# Nanobody changes against a Halanaerobiales L7Ae-family protein

The target was ribosomal protein L7Ae/L30e/S12e/Gadd45 from Halanaerobiales.

Target sequence: MINDNNNNKMLVGSKQTLKAIKNNEVKKIFLAEDIDQPLKFKILQAVKNNNIPIEIFASKNELGRVCGIDVSAATAALLK

Starting nanobody, numbered sequentially: EVQLVESGGGTVQPGGSLRLSCEVSGTSVIYYFYGWDRQAPGKQRELVATIDRLGDQLYADSVKGRFAISRDKDKNTVYLEMNNLKPEDTAVYYCDVLFRESGSTPHYLSWGQGTQVTVSS

All structures and binding effects here were calculated, and would need testing in the laboratory.

## Mutant 1: Ile30Val, Leu54Tyr, His107Tyr

The binder's Ile30 (CDR1), Leu54 (CDR2) and His107 (CDR3) had no lasting target contacts. Predicted affinity was essentially unchanged, and the starting design remained the running best.

Tyr54 lay against target Glu33, while Tyr107 formed a backbone-to-backbone hydrogen bond with target Ile54 and covered Ile56. Val30 touched nothing. The binder's Phe33 lost target Lys40, possibly offsetting the gains.

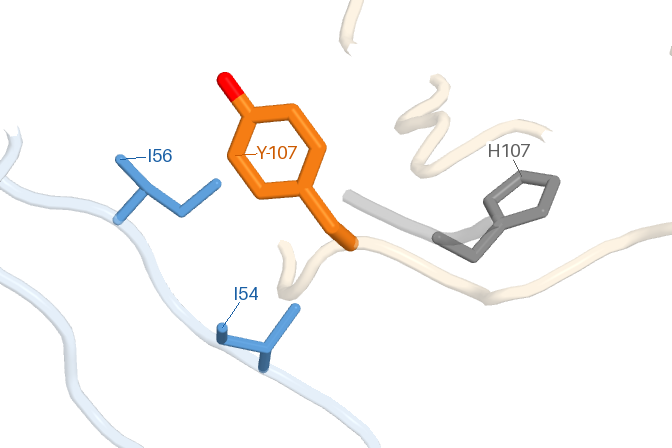
His107Tyr beside target Ile54 and Ile56, with the old side chain gray, the new one orange and target residues blue. Each close-up shows one of several predicted models, with close polar atoms joined by dashes; only those that persist from model to model count as bonds in the text.

## Mutant 2: Tyr32Ala, Asp96Gln, Arg100Gln

In CDR1, Tyr32 rested on target Glu33 and Ile56. In CDR3, Asp96 formed a salt bridge with target Lys48, and Arg100 had no regular partner. The calculation strongly disfavored this mutant, and it was dropped.

No reliable complex emerged. Removing both an aromatic ring and the charge facing the lysine could explain this, though their effects were not separated.

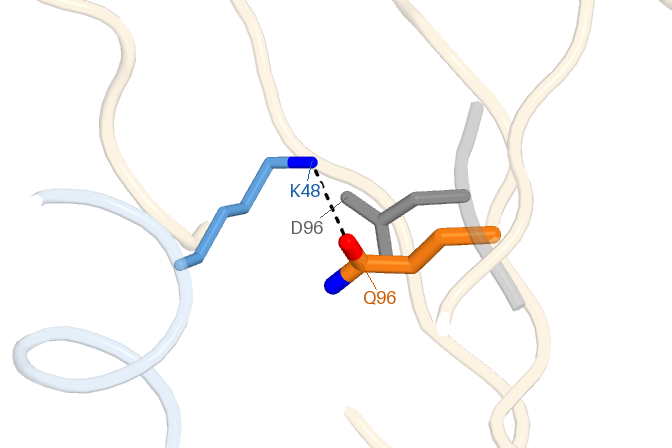
Asp96Gln with target Lys48.

## Mutant 3: Leu54Tyr, Leu98Ile

The binder's Leu54 was unengaged, while Leu98 in CDR3 sat against the target's strand residues Ile54 and Ile56. Predicted affinity increased greatly, making this mutant the running best.

Tyr54 only grazed target Glu33, and Ile98 brushed target Leu44, Lys48, Ile54 and Ile56. The binder's Phe33 gained contact with target Ile56. Isoleucine's different branching may have let neighboring side chains settle better, but these light contacts did not explain so large a gain.

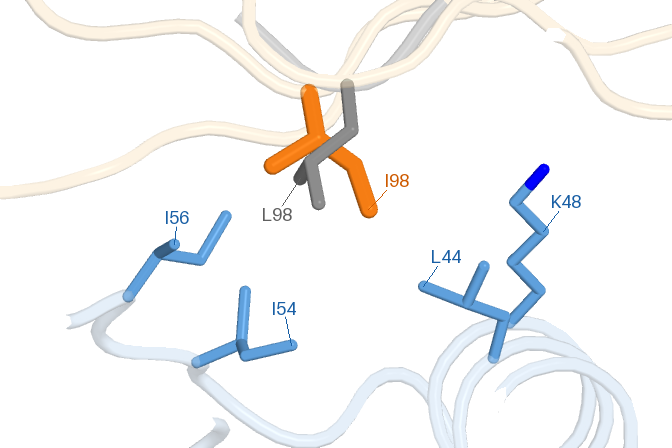
Leu98Ile among target Leu44, Lys48, Ile54 and Ile56.

## Mutant 4: Tyr32His, Glu101Arg, Thr105Arg

Tyr32 lay on target Glu33 and Ile56. In CDR3, Glu101 was free and Thr105 skimmed target Glu55. This mutant was expected to be a much weaker binder and was set aside.

Arg101 reached the target's strand, pairing with Glu55, bonding to the Ile56 backbone and leaning on Phe57. However, His32 and Arg105 held nothing, and the binder's Phe33 lost target Leu31, while its Leu109 and Trp111 lost target Lys48. The new attachment apparently came at the expense of existing packing.

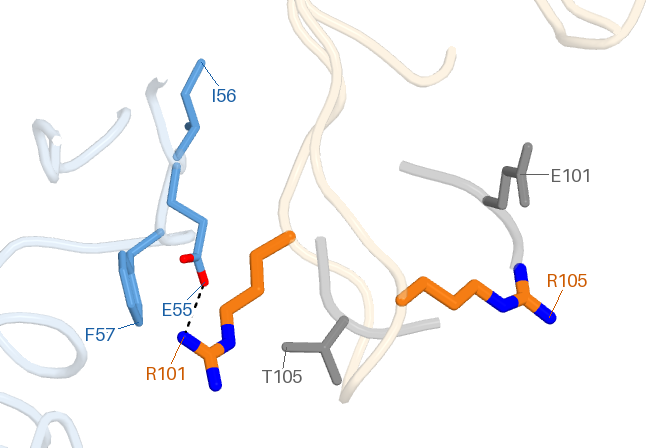
Glu101Arg and Thr105Arg near target Glu55, Ile56 and Phe57, with the old binder laid onto the new pose.

## Mutant 5: Val29Leu, Tyr32His, His107Tyr

Val29 in CDR1 had no partner, and Tyr32 contacted target Glu33 and Ile56. His107 now lay along target Glu55 and Ile56, hydrogen bonding to the latter's backbone. The changes were predicted to weaken binding sharply and were not kept.

His32 hydrogen bonded to target Glu33 and still touched Ile56. Tyr107 preserved the histidine's contacts and added target Ile54, while Leu29 stayed free. These contacts offered no clear reason for the decline.

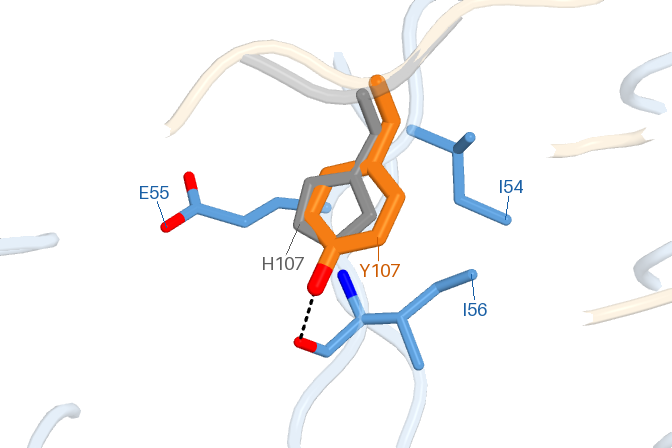
His107Tyr with target Ile54, Glu55 and Ile56.

## Mutant 6: Phe33Leu, Leu58Pro

Phe33 in CDR1 spanned target Leu31, Lys40, Leu44 and Ile56. Leu58 in CDR2 met the target's helix at Gln37, Lys40 and Phe41. Predicted affinity decreased, so the running best stood.

Leu33 reached only target Leu44, Pro58 lost target Lys40, and the binder's Tyr32 left target Glu33. Smaller side chains probably covered this surface less well, despite gains elsewhere that included a salt bridge from binder Asp37 to target Lys48.

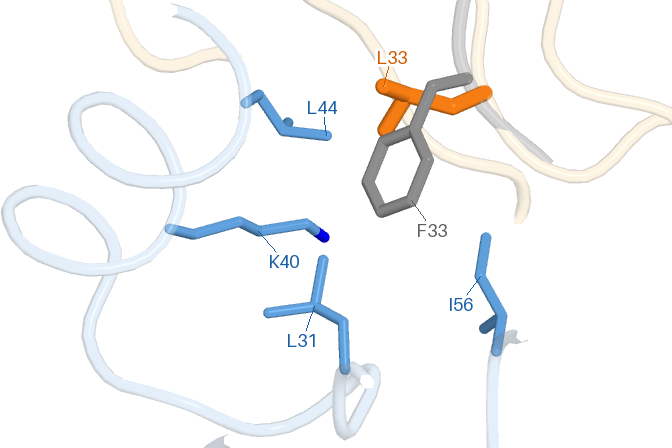
Phe33Leu with target Leu31, Lys40, Leu44 and Ile56.

## Mutant 7: Gly35Ala, Asp52Asn, Tyr59Trp

Gly35 in CDR1 lay just within reach of target Lys48. In CDR2, Asp52 paired with target Lys40, and Tyr59 grazed target Phe41. The mutant was heavily disfavored by the calculation and discarded.

Its placement on the target was uncertain. Asparagine removed a complementary charge, and alanine and tryptophan added bulk, any of which might have disturbed the fit.

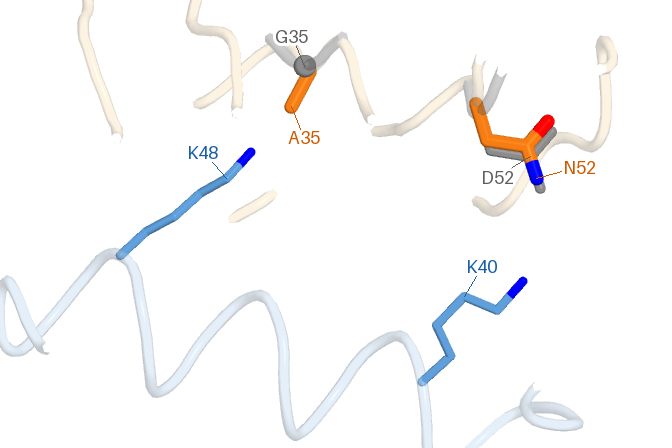
Asp52Asn and Gly35Ala with target Lys40 and Lys48.

## Mutant 8: Asp56Tyr, Tyr59Met, Ile98Phe

The binder's Asp56 (CDR2) lightly touched target Gln37, as Tyr59 did target Phe41. Ile98 brushed target Leu44, Lys48, Ile54 and Ile56. Predicted affinity fell steeply, and the changes were abandoned.

The calculation found no dependable binding arrangement. A phenyl ring at 98 may have crowded the space between the target's helix and strand, although the CDR2 changes could also have been responsible.

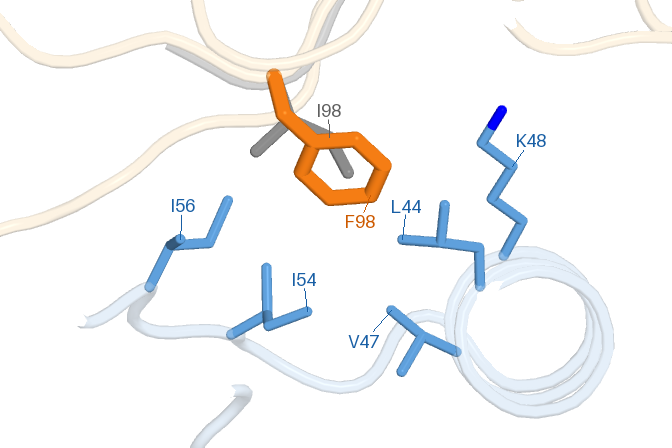
Ile98Phe among target Leu44, Val47, Lys48, Ile54 and Ile56.

## Mutant 9: Tyr32Arg, Phe33Trp

Tyr32 contacted target Glu33 and Ile56, and Phe33 covered target Leu31, Lys40, Leu44 and Ile56. The pair was predicted to weaken binding and was not retained.

Arg32 formed a salt bridge with target Glu33, Trp33 kept the phenylalanine's partners, and binder Asp37 paired with target Lys48. Yet the binder's Asp52 lost its bridge to target Lys40, and its Asp96 and Trp111 lost packing against target Lys48. The larger side chains may have shifted the binder.

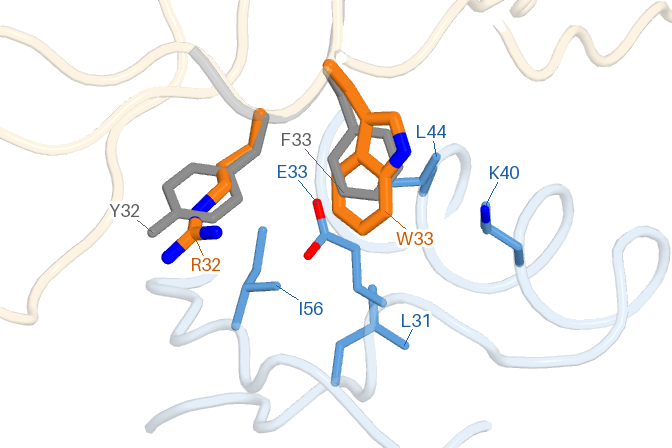
Phe33Trp and Tyr32Arg with target Leu31, Glu33, Lys40, Leu44 and Ile56.

## Mutant 10: Thr50Ser, Arg53Lys, Tyr59Ser

In CDR2, Arg53 formed a salt bridge with target Glu33, while Thr50 and Tyr59 skimmed target Leu44 and Phe41, respectively. A far weaker binder was expected, leaving the running best in place.

The complex could not be modelled with confidence. Lysine preserved the charge, so the loss might instead have reflected arginine's hydrogen-bonding geometry or the support lost with the serines.

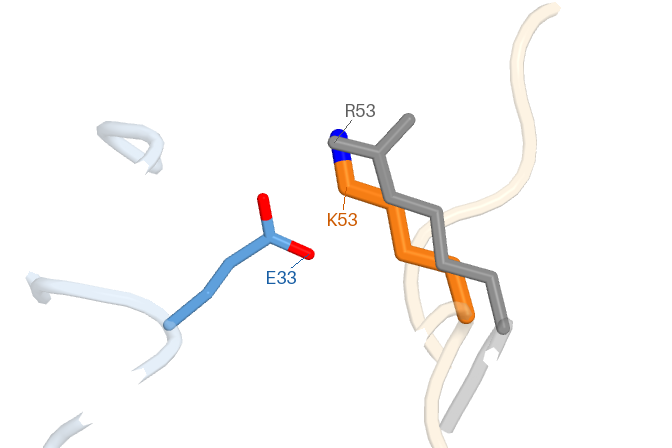
Arg53Lys near target Glu33, with the mutant laid onto the earlier design's pose.

## Mutant 11: Tyr32Lys, Asp56Asn, Tyr59Gln

Tyr32 lay against target Glu33 and Ile56, while the binder's Asp56 and Tyr59 grazed target Gln37 and Phe41. Predicted affinity decreased substantially, and the mutant was dropped.

Lys32 made no lasting contact despite the nearby acid, and the binder's Phe33 lost target Leu31. Asn56 and Gln59 kept their faint contacts. Lost CDR1 packing was a plausible cause, as was removal of the ring at 59.

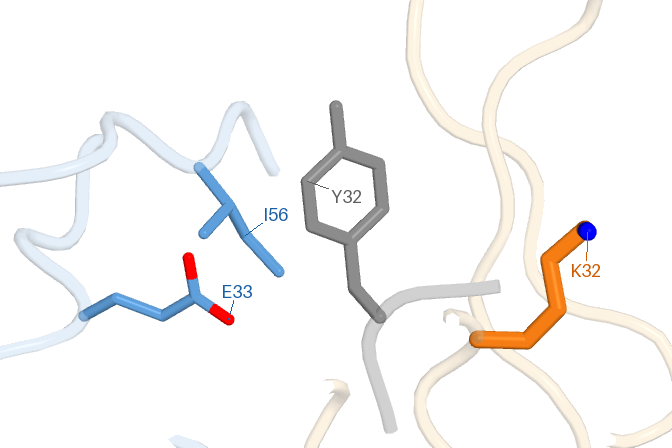
Tyr32Lys with target Glu33 and Ile56.

## Mutant 12: Phe99Tyr, Pro106Thr, His107Tyr

In CDR3, Phe99 and Pro106 were unengaged. His107 lay on target Glu55 and Ile56 and bonded to the Ile56 backbone. The calculation favored this mutant, which became the running best.

Thr106 hydrogen bonded to target Lys28. Tyr107 paired its backbone with target Ile54 and rested on Ile54 and Ile56, while Tyr99 stayed free. The binder's Tyr32 and Tyr54 gained hydrogen bonds to target Glu33, and its Leu47 a backbone hydrogen bond to target Gln45. Meanwhile, binder Arg53 lost its salt bridge and Phe33 lost target Leu31 and Ile56.

Replacing proline may have freed CDR3 to align with the target's strand. Tyr107 had brought no net gain in mutants 1 and 5, suggesting that its neighbors mattered.

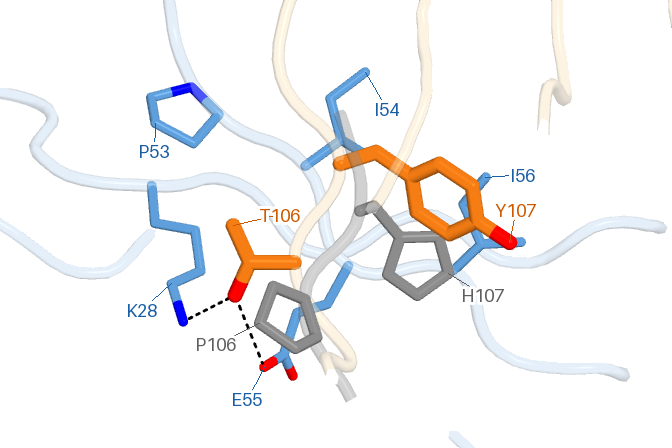
His107Tyr and Pro106Thr with target Lys28, Pro53, Ile54, Glu55 and Ile56.

## Mutant 13: Val29Leu, Tyr32His, Thr105Arg

Val29 was free, Tyr32 hydrogen bonded to target Glu33 and lay on it and Ile56, and Thr105 touched target Glu55. These changes were predicted to strengthen binding and were carried forward as the running best.

Arg105 formed a salt bridge with target Glu55, bonded to the Ile56 backbone and lay against Phe57. His32 retained the hydrogen bond and the Ile56 contact, and Leu29 touched nothing. The binder's Phe33 regained target Leu31 and Ile56 but lost Lys40, and its Asp52 came near the like-charged target Glu33.

Arginine's reach and charge suited this acidic stretch of strand. All these changes had appeared in disfavored mutants 4 or 5, so their value probably depended on the reshaped CDR3.

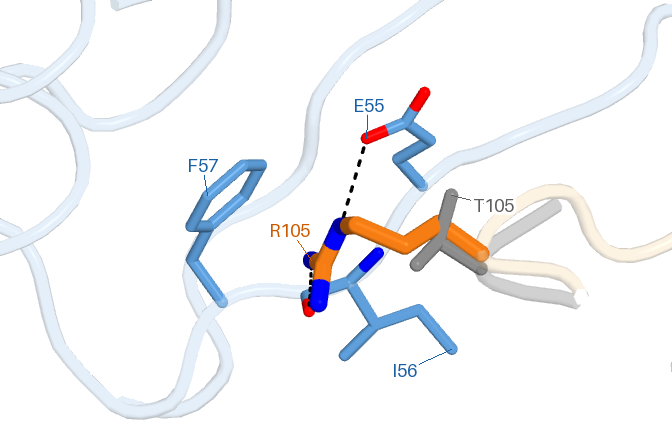
Thr105Arg with target Glu55, Ile56 and Phe57.

## Mutant 14: Tyr59Thr, Arg105Gly, Leu109Tyr

Tyr59 grazed target Phe41, Arg105 held target Glu55, Ile56 and Phe57, and Leu109 in CDR3 rested on target Val47 and Lys48. Predicted affinity dropped sharply, and the mutant was set aside.

Gly105 made no contact, while Thr59 still brushed target Phe41. Tyr109 added target Ile54 and a hydrogen bond to the Ile52 backbone, and the binder's Asp52 and Arg53 recovered their salt bridges. These gains apparently could not offset the lost arginine contacts, a more flexible loop or the missing ring at 59.

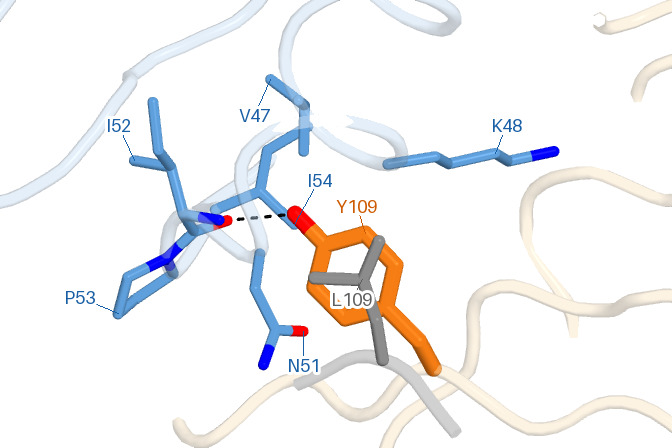
Leu109Tyr with target Val47, Lys48, Asn51, Ile52, Pro53 and Ile54.

## Mutant 15: Gln57Leu, Arg105Thr, Leu109Thr

The binder's Gln57 (CDR2) skimmed target Gln37. Arg105 engaged target Glu55, Ile56 and Phe57, and Leu109 contacted target Val47 and Lys48. The calculation showed no clear preference, so the running best was retained.

Both threonines made only glancing contacts. Leu57 gained a backbone hydrogen bond to target Gln37, and binder Ile98 settled against target Lys48, perhaps compensating. The Arg105 salt bridge was therefore dispensable in this combination.

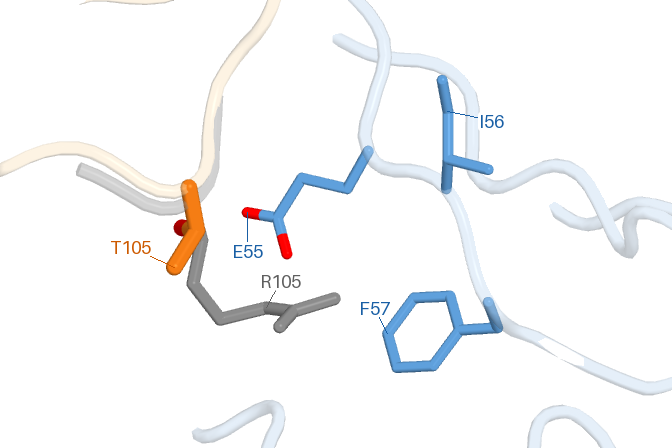
Arg105Thr with target Glu55, Ile56 and Phe57.

## Mutant 16: Tyr59Ala, Tyr107Phe

Tyr59 lightly touched target Phe41. Tyr107 covered target Ile54 and Ile56 and paired with the Ile54 backbone. This mutant was expected to bind much more weakly and was not kept.

Ala59 still grazed target Phe41, and Phe107 lay along the strand without the backbone bond. Binder Leu47 lost its bond to target Gln45 and Ile98 lost target Ile54, although the CDR2 salt bridges returned. A backbone-to-backbone bond does not use tyrosine's hydroxyl, so its loss suggested a shift in pose that either change could have caused.

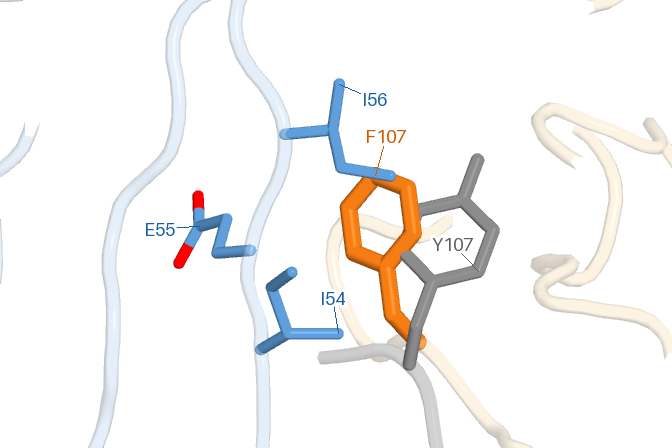
Tyr107Phe with target Ile54, Glu55 and Ile56.

## Mutant 17: His32Asn, Arg105Tyr, Tyr107Ile

His32 bonded to target Glu33 and touched Ile56, while Arg105 and Tyr107 held the target's strand from Ile54 to Phe57. The calculation strongly disfavored the combination, and it was discarded.

No trustworthy pose was obtained. Losing the charge at 105 together with the ring at 107 may have loosened CDR3 from the strand.

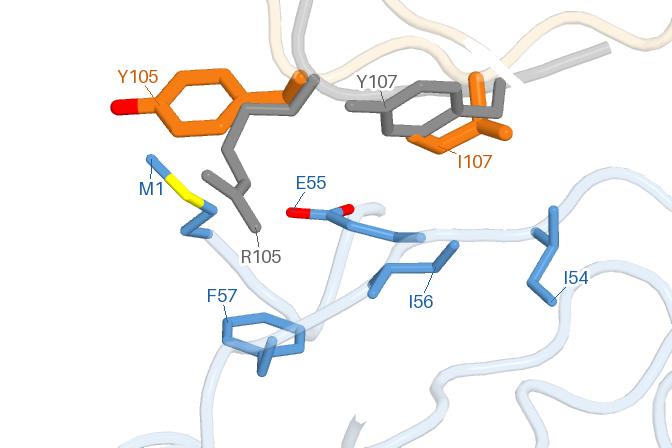
Arg105Tyr and Tyr107Ile with target Met1, Ile54, Glu55, Ile56 and Phe57.

## Mutant 18: His32Gln, Asp96Glu, Arg105Ser

His32 contacted target Glu33 and Ile56, Asp96 paired with target Lys48, and Arg105 paired with target Glu55. A large decrease in predicted affinity left the running best unchanged.

The binding geometry was unresolved. Serine could not replace the arginine's salt bridge, and glutamate, although still acidic, may have been too long for position 96.

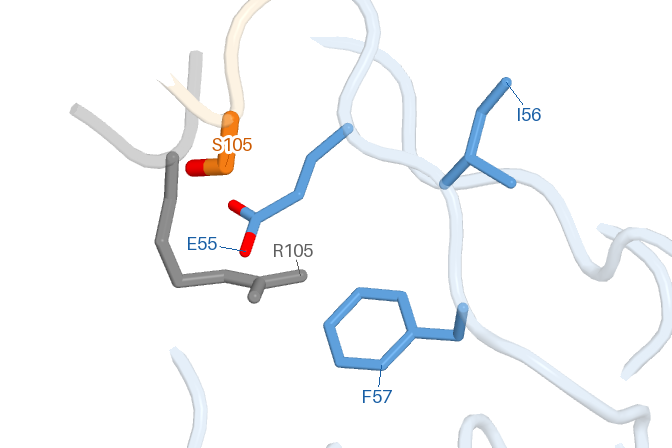
Arg105Ser with target Glu55, Ile56 and Phe57.

## Mutant 19: His32Asn, Phe33Leu, Arg105Tyr

His32 engaged target Glu33 and Ile56, Phe33 covered target Leu31, Leu44 and Ile56, and Arg105 held target Glu55, Ile56 and Phe57. The changes were predicted to weaken binding greatly and were dropped.

Asn32 preserved the histidine's contacts, but Leu33 reached only target Leu44 and Tyr105 only target Glu55. Reduced coverage of the strands probably outweighed the restored CDR2 salt bridges.

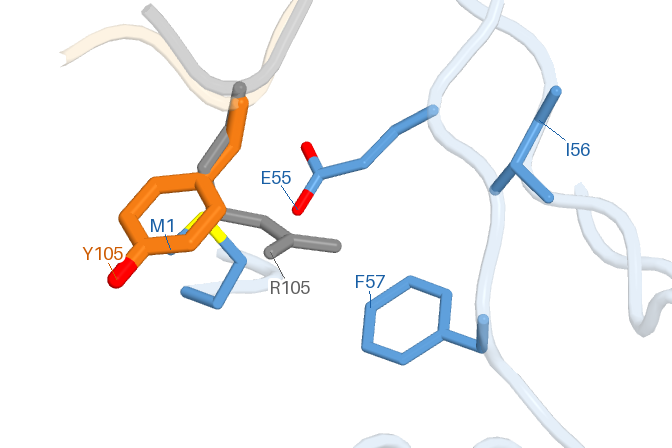
Arg105Tyr with target Met1, Glu55, Ile56 and Phe57.

## The final design and the target's preferences

Mutant 13 was the overall best, with a confidently modelled interface and much higher predicted affinity than the start. It carried Val29Leu, Tyr32His, Leu54Tyr, Leu98Ile, Phe99Tyr, Thr105Arg, Pro106Thr and His107Tyr.

Final sequence: EVQLVESGGGTVQPGGSLRLSCEVSGTSLIYHFYGWDRQAPGKQRELVATIDRYGDQLYADSVKGRFAISRDKDKNTVYLEMNNLKPEDTAVYYCDVIYRESGSRTYYLSWGQGTQVTVSS

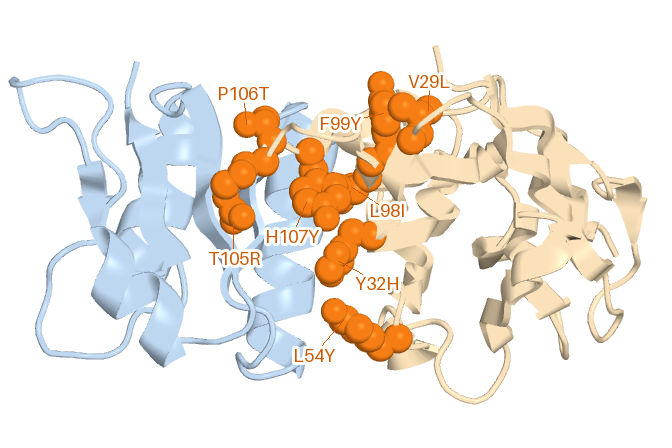
The final complex, with the target pale blue, the binder pale orange and side chains that differ from the start as orange spheres.

No change was tried alone, so these preferences were inferred from combinations. The predictions favored a CDR3 lying along the target's Ile54–Phe57 strand. This used a branched hydrophobic residue at binder position 98, threonine at 106 bonding to target Lys28, and tyrosine at 107 pairing with the target backbone. Arginine at 105 complemented target Glu55, though threonine was tolerated in one combination.

In CDR1, the predictions favored phenylalanine at 33 to span target Leu31, Leu44 and Ile56, and a ring at 32 able to hydrogen bond to target Glu33. On the target's helix, the binder's hydrophobic Leu47, Leu58 and Ala60 covered Phe41, while its short, acidic Asp96, with Leu109 and Trp111, surrounded Lys48.

The predictions argued against resizing binder Phe33, replacing Asp96, or putting lysine or arginine at 32. Every mutant lacking Tyr59 was also strongly disfavored despite that residue's faint contact, hinting at a structural role. Extra salt bridges were a poor guide, since several mutants gained them while losing packing and predicted affinity.